Mutations in a minibinder against glutathione S-transferase

The target was glutathione S-transferase from Betaproteobacteria.

Target sequence: MPLKLYYAPGTCSLVPHIALELIGQPFEAQLVKMHKGEHRSPEFLAVNPAGQVPVLQDGDETITQIIAITLYLDALHPQAGLFPQELLARTHAIETLAWLNNTVHTTFNRVFKPEGAVDGEEMQAAVRAKGKQGYAALMERLQDKVVAARAAGNDYLNGASIGVVDAYALTVIRWSQLGGMVPEQQWPQLWDYAERVAAQPAAQRAMERERIRLRAQPLV

Starting binder sequence: SAETSRRIDAIVQRVFRNVLAKPAEEQVRAALSVFDGDPDVLEMLLAALYKRTEAALQEIKESGDDSPATRRRREALRELRRQIYHFAFGFV

Computed backbone of the complex, before any changes:
Amino acid sequence: MPLKLYYAPGTCSLVPHIALELIGQPFEAQLVKMHKGEHRSPEFLAVNPAGQVPVLQDGDETITQIIAITLYLDALHPQAGLFPQELLARTHAIETLAWLNNTVHTTFNRVFKPEGAVDGEEMQAAVRAKGKQGYAALMERLQDKVVAARAAGNDYLNGASIGVVDAYALTVIRWSQLGGMVPEQQWPQLWDYAERVAAQPAAQRAMERERIRLRAQPLV
Amino acid sequence: SAETSRRIDAIVQRVFRNVLAKPAEEQVRAALSVFDGDPDVLEMLLAALYKRTEAALQEIKESGDDSPATRRRREALRELRRQIYHFAFGFV
Repeated sequence: MPLKLYYAPGTCSLVPHIALELIGQPFEAQLVKMHKGEHRSPEFLAVNPAGQVPVLQDGDETITQIIAITLYLDALHPQAGLFPQELLARTHAIETLAWLNNTVHTTFNRVFKPEGAVDGEEMQAAVRAKGKQGYAALMERLQDKVVAARAAGNDYLNGASIGVVDAYALTVIRWSQLGGMVPEQQWPQLWDYAERVAAQPAAQRAMERERIRLRAQPLV
Repeated sequence: SAETSRRIDAIVQRVFRNVLAKPAEEQVRAALSVFDGDPDVLEMLLAALYKRTEAALQEIKESGDDSPATRRRREALRELRRQIYHFAFGFV
């Protein structure tokens, strides 16, 4: 039975989507049409009661949360290089992944979903503005990590080759544009890195299936 | 493509023509349904709606007009903006 990924275009589900393409074995990709409310349908809620993507199915097992999904995939396919094998390199890749998931992603939610934090348009505009300011600072920190990796001889945050942490970095860099930032101008070394990651065949295959591009338009 | 751009423009104009007459959530959902299964076109449509909504709100702000008709239009545009944000969430 092939693995099955539930995804929505351009969401954080791109991370395990690229991971599955890095593995290179057949898998089923199930589109969830968020704009039609399919994530709230009885059919999808039976799969994930939280109504969220990504979801990975392996036979009867259902796994949610990007960190759990990607560690599971790494254990199933250690030859894919989703994470470094050396202990400290692996630990630091997971440290960066956790920062992307827990700090960067959650800060972007203030840009995109301020109604989750406050009521009222004036308060939501203030939360959104603060979120954009914080997100820009996080993009600068992400650029610093990319620069440090290059100084150490590594083209990717994962090391010599692309891994899960790079897929997540690509995702959050792309999101900065949705928030009205211009990463190509503001963080040119980070943008250069994003272009390198997006050019990888696995990233190309996932992004083509999702029908998204590295360049994106402001939405907020 | 030029055809896609013309279709987007027509939909955006229809949404704005009806901004006072129809609920914003219904209008945005219907607009997005035209391009079902085409995520890059859905992003383009949401961006076009966002851009025009912001321009219209800015024009009202710059006018200084506080008439009841302008207040109704401003509130309808603010609701449209909230719905654009709501549906844009599906892209993160």

All structures and outcomes described here came from computation, and none was measured in an experiment.

Step 1. Y85W, in helix 4 of the binder, was predicted to strengthen binding relative to the starting design. Tyr85 had rested against the target's Arg128 and Val220. Trp85 kept both contacts and added a hydrogen bond to the backbone of target Leu219, although the binder's Phe89 lost contact with target Phe112. The indole probably suited this site because it combines a broad packing surface with an NH group able to reach a backbone carbonyl. This variant became the baseline, the best design so far, on which the next mutation was made.

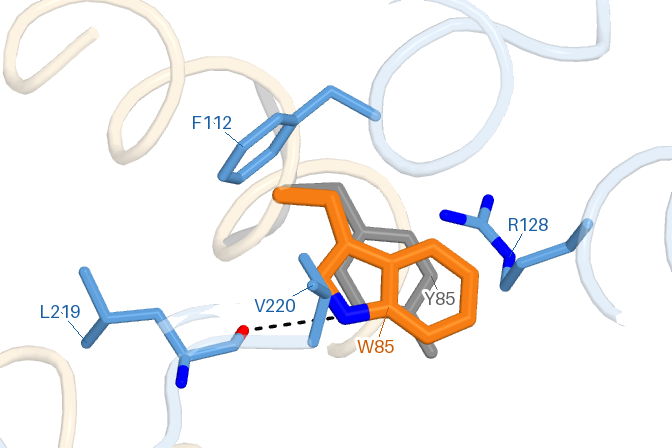
Y85W is shown with the old side chain in gray, the new one in orange, and target residues Phe112, Arg128, Leu219 and Val220 in blue. Here and below, any dashes link polar atoms that lie close in one sampled model; the description keeps to bonds found in a majority of the models.

Step 2. With L42Q, in helix 3, predicted affinity increased sharply. Leu42 had lain against the target's His35, whereas Gln42 only grazed it. Elsewhere, the binder's Phe89 regained its contact with target Phe112. A neutral polar side chain may have let the binder settle more comfortably beside the histidine, but these small contact changes did not account for the size of the gain. L42Q joined Y85W in the baseline.

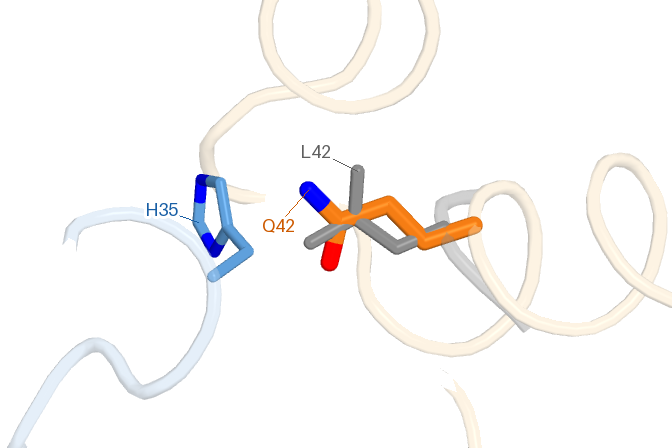
L42Q is shown beside the target's His35.

Step 3. R29K, in helix 2, ranked about the same as the baseline. Arg29 had donated a hydrogen bond to the backbone of target His35, while also sitting near the positive charge of target Arg40. Lys29 made only glancing contact with the target's His35 and Lys36. Losing the bond may have been offset by relief of the repulsion, or neither may have mattered much. Arg29 was retained.

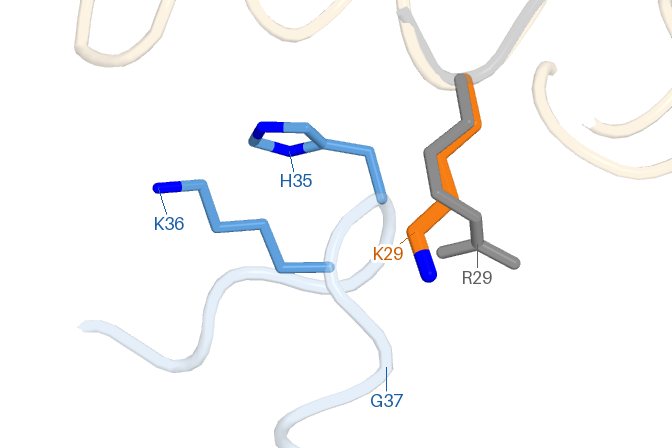
R29K is shown with target residues His35, Lys36 and Gly37.

Step 4. The modelled interface deteriorated greatly with G37Y, in the loop between helices 2 and 3. The binder's Gly37 had hydrogen-bonded through its backbone to target Arg211. Tyr37 kept that bond, leaned against the target's Leu31 and Arg211, and formed hydrogen bonds to target Tyr7 and the backbone of target Arg209. Other contacts appeared too, but Arg211 lost its salt bridge with binder Asp38 and its backbone hydrogen bond with binder Asp40. The bond from Trp85 to target Leu219 also gave way to simple packing. Fitting a large ring into the loop apparently disturbed polar contacts worth more than the new ones, and glycine stayed.

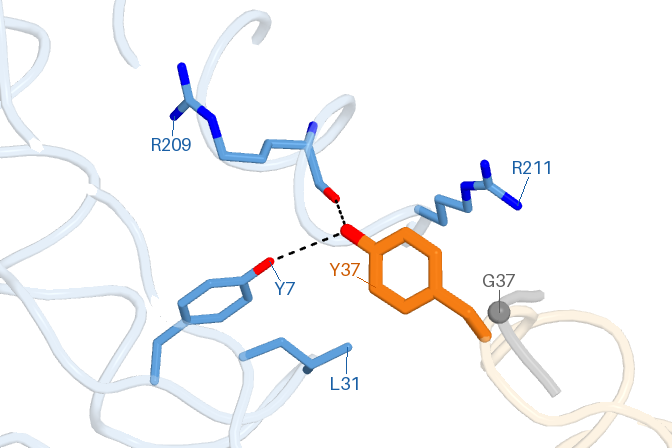
G37Y is shown among target residues Tyr7, Leu31, Arg209 and Arg211.

Step 5. Q42E, in helix 3, ranked far worse than the baseline. Gln42 had only brushed target His35, and the glutamate variant could not be placed reliably on the target, so there were no new contacts to compare. The two side chains are nearly the same size, which pointed to charge as the cause. A carboxylate here might have been costly to shield from water, or repelled by the binder's own nearby acidic residues. Glutamine, which had outranked both leucine and glutamate, was kept.

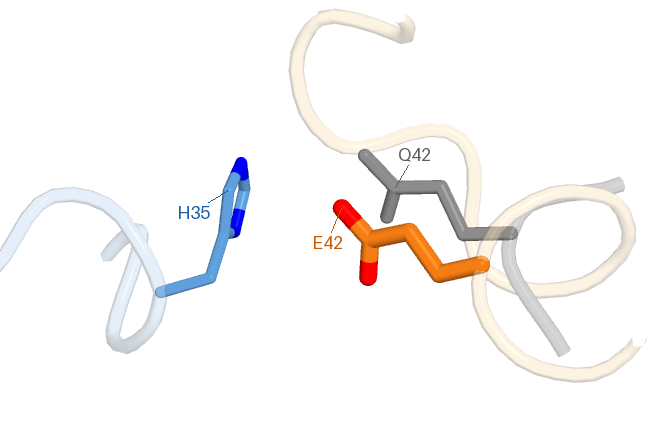
Q42E is shown next to target His35.

Step 6. E43K, one position further along helix 3, was predicted to weaken binding severely. Glu43 had formed a salt bridge with the target's Arg174. With lysine there, the prediction gave no trustworthy arrangement of the complex. The likely reason was that the reversal removed an attraction and brought a positive charge toward the arginine. The baseline kept Glu43.

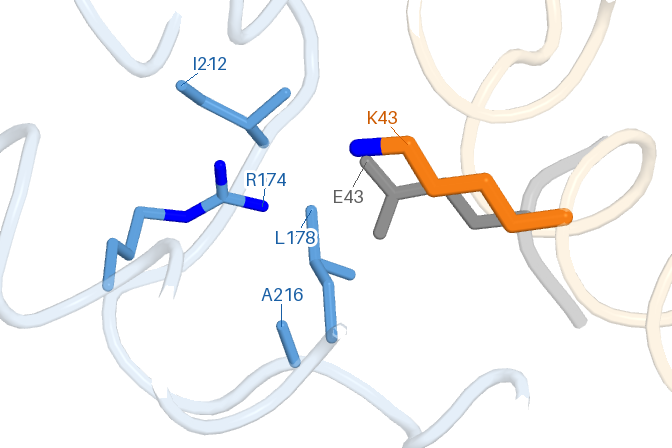
E43K is shown with the target's Arg174, Leu178, Ile212 and Ala216.

Step 7. Predicted affinity decreased steeply with V92W, at the binder's C-terminus. Val92 had nestled against the target's Phe108, Phe112 and Trp175. Trp92 still met Phe108 and Trp175 and reached target Gly10, Thr11 and Leu178, but it left Phe112. Its neighbours changed partners as well: binder Ala88 lost target Leu219, and binder Phe89 traded target Lys113 for Phe108, Leu178 and Leu219. This suggested that the indole was too bulky to fit the aromatic patch without displacing the end of helix 4. Valine was retained.

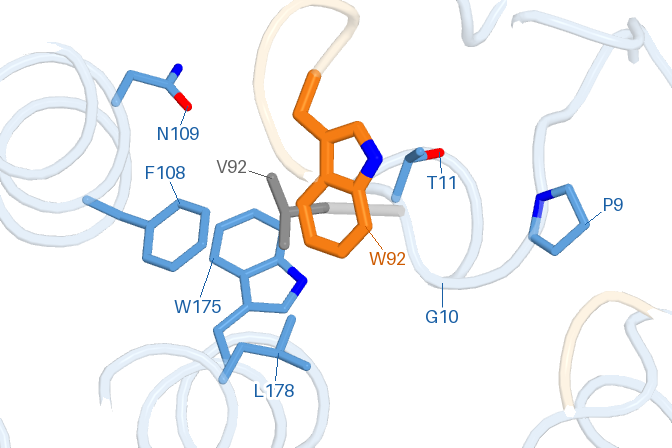
V92W is shown with the old binder laid onto the new pose, near target residues Gly10, Thr11, Phe108, Trp175 and Leu178.

Step 8. G90L, near the end of helix 4, left predicted affinity essentially unchanged. Gly90 had been at the fringe of the target's Ala8, Pro9, Thr11 and Met34, while Leu90 packed against target Met34 and His35. There seemed to be room for a larger side chain, but filling it brought no clear benefit. The mutation was not carried forward.

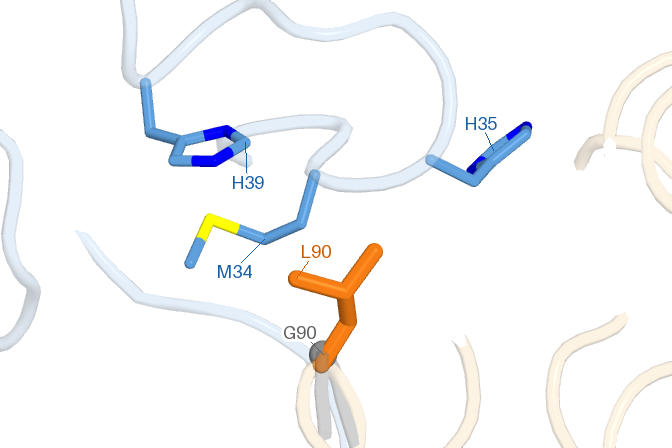
G90L is shown beside target residues Met34, His35 and His39.

Step 9. The modelled interface neither improved nor deteriorated appreciably with Y50F, in helix 3. Tyr50 had lain against Leu219 and Val220 at the target's C-terminus, and Phe50 did the same. The ring therefore appeared to supply the useful contact, with the hydroxyl contributing little in this baseline. Tyr50 stayed.

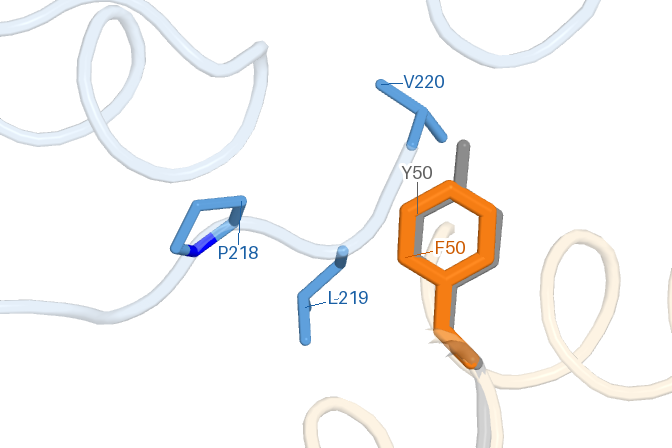
Y50F is shown with the target's Pro218, Leu219 and Val220.

Step 10. D36N, in the loop after helix 2, was predicted to weaken binding greatly. Asp36 had formed salt bridges with the target's Lys33 and Lys36, packed against Lys33, and hydrogen-bonded to target His35. No dependable binding geometry emerged for the asparagine variant. Asparagine preserves the shape of aspartate and can still form hydrogen bonds, so the negative charge facing the lysines was probably what mattered. Asp36 was kept.

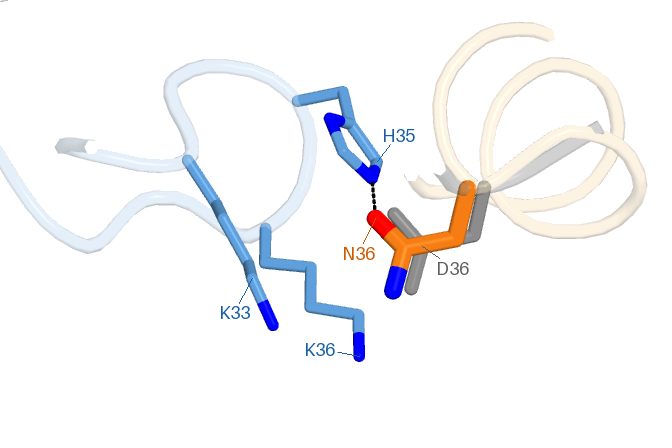
D36N is shown with target residues Lys33, His35 and Lys36.

Step 11. W85D, in helix 4, ranked far worse. Trp85 had covered the target's Arg128 and Val220 and bonded to the backbone of Leu219, whereas the aspartate variant had no well-defined position on the target. An acid might seem a natural partner for Arg128, but both tyrosine and tryptophan had engaged that arginine by packing. The site evidently favored a large, flat side chain over a short, charged one. Trp85 remained in the baseline.

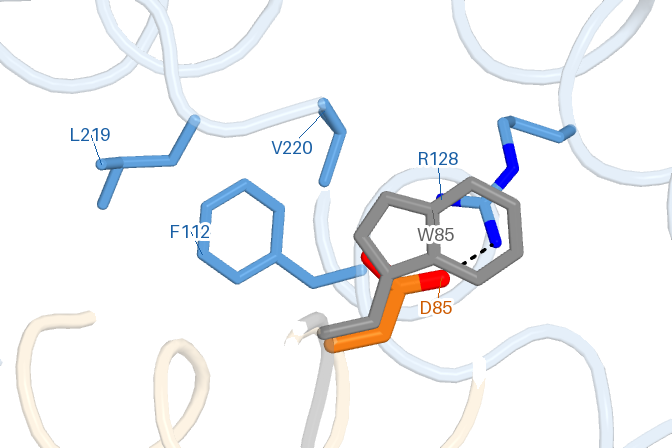
W85D is shown among the target's Phe112, Arg128, Leu219 and Val220.

Step 12. With D40F, near the start of helix 3, predicted affinity decreased. Asp40 had shared a backbone-to-backbone hydrogen bond with target Arg211. Phe40 lacked this bond and rested against target Arg213 instead. Because the lost bond involved only main-chain atoms, the ring had presumably nudged the local backbone geometry. Removing a negative charge near these arginines may have added to the cost. The mutation was dropped.

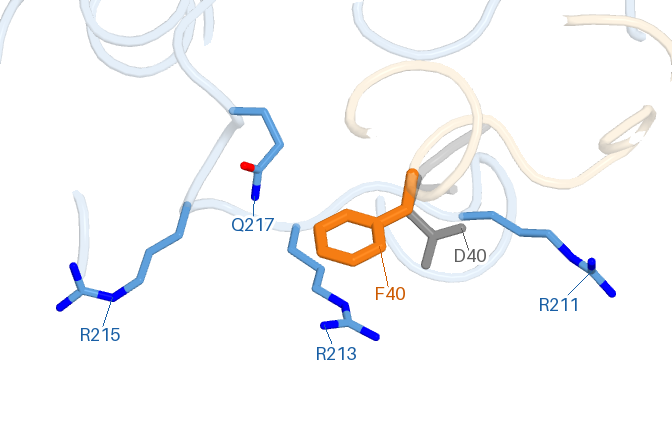
D40F is shown with target residues Arg211, Arg213, Arg215 and Gln217.

Step 13. L32F, in helix 2, made the modelled interface deteriorate sharply. Both leucine and phenylalanine sat against target His35, and the losses appeared elsewhere. Binder Asp36 gave up its packing and salt bridge with target Lys33, and binder Phe89 parted from target Phe112. The larger, stiffer side chain may have acted as a wedge that held other groups away from their partners. Leu32 was retained.

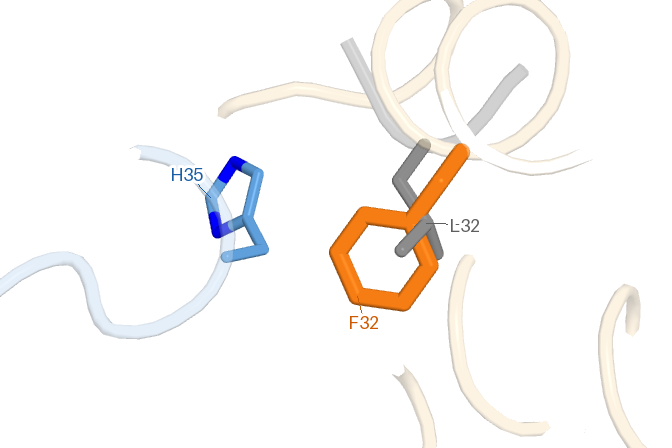
L32F is shown against the target's His35.

Step 14. E43D, in helix 3, ranked far worse than the baseline. Asp43 did not reproduce the salt bridge from Glu43 to target Arg174, and instead touched the target's Gln217 and Leu219 as the binder shifted position. Binder Arg29, Pro39 and Met44 picked up packing contacts, but the links from Asp38 and Asp40 to target Arg211 disappeared, as did the hydrogen bond from Trp85 to Leu219. Taken with E43K, this implied that the position needed both a negative charge and the reach of glutamate's extra methylene. Glu43 stayed.

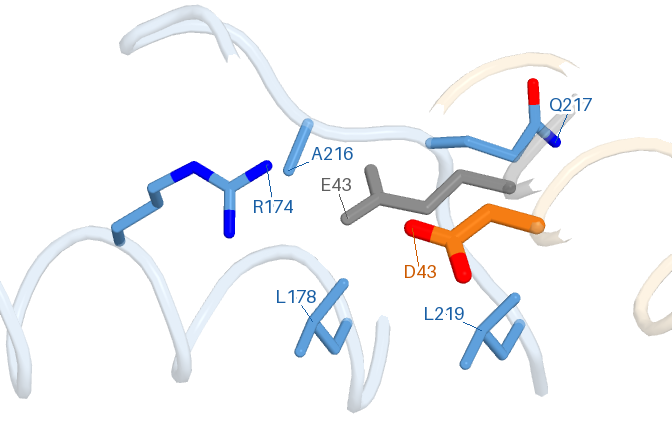
E43D is shown with target residues Arg174, Leu178, Ala216, Gln217 and Leu219.

Step 15. S33D, in helix 2, was predicted to strengthen binding greatly. Ser33 had scarcely reached target His35. Asp33 hydrogen-bonded to that histidine and formed a salt bridge with target Lys36, while binder Phe89 gained a contact with target Asn109. The carboxylate probably helped by giving an underused position direct partners in the basic patch already engaged by binder Asp36. S33D entered the baseline.

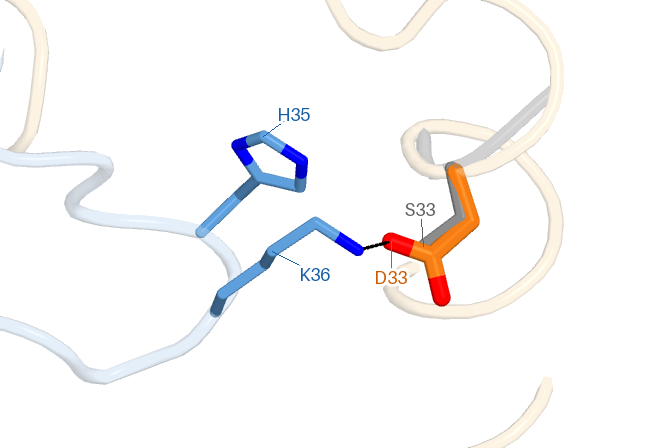
S33D is shown beside the target's His35 and Lys36.

The best design overall carried S33D, L42Q and Y85W. It ranked far better than the starting design, and its interface was predicted with confidence.

Final binder sequence: SAETSRRIDAIVQRVFRNVLAKPAEEQVRAALDVFDGDPDVQEMLLAALYKRTEAALQEIKESGDDSPATRRRREALRELRRQIWHFAFGFV

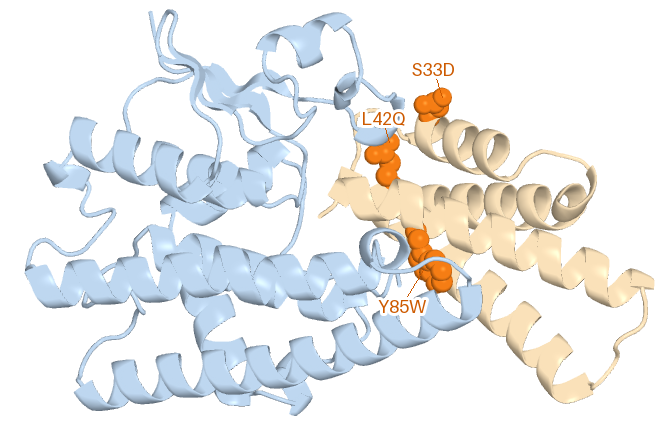
The whole final complex is shown with the target in pale blue, the binder in pale orange, and the side chains changed by S33D, L42Q and Y85W as orange spheres.

Against this target, the predictions favored acidic side chains placed precisely opposite basic ones. Binder Asp33 and Asp36 served the target's Lys33, His35 and Lys36, and binder Glu43 had the length to reach target Arg174. Binder Gly37, Asp38 and Asp40 held target Arg211 through backbone hydrogen bonds and a salt bridge. Negative charge did not help everywhere, since neutral glutamine ranked best of the residues tried at binder position 42.

For packing, the predictions favored side chains sized to their sites: tryptophan at binder position 85 against target Arg128 and the C-terminal tail, either tyrosine or phenylalanine at 50 against the same tail, leucine at 32 against target His35, and compact valine at 92 against target Phe108, Phe112 and Trp175. They argued against neutralizing Asp36, reversing or shortening Glu43, placing an acid at 42 or 85, and introducing aromatic bulk at 32, 37, 40 or 92. Those larger side chains often made new contacts, but each came with the loss of existing ones and ranked worse.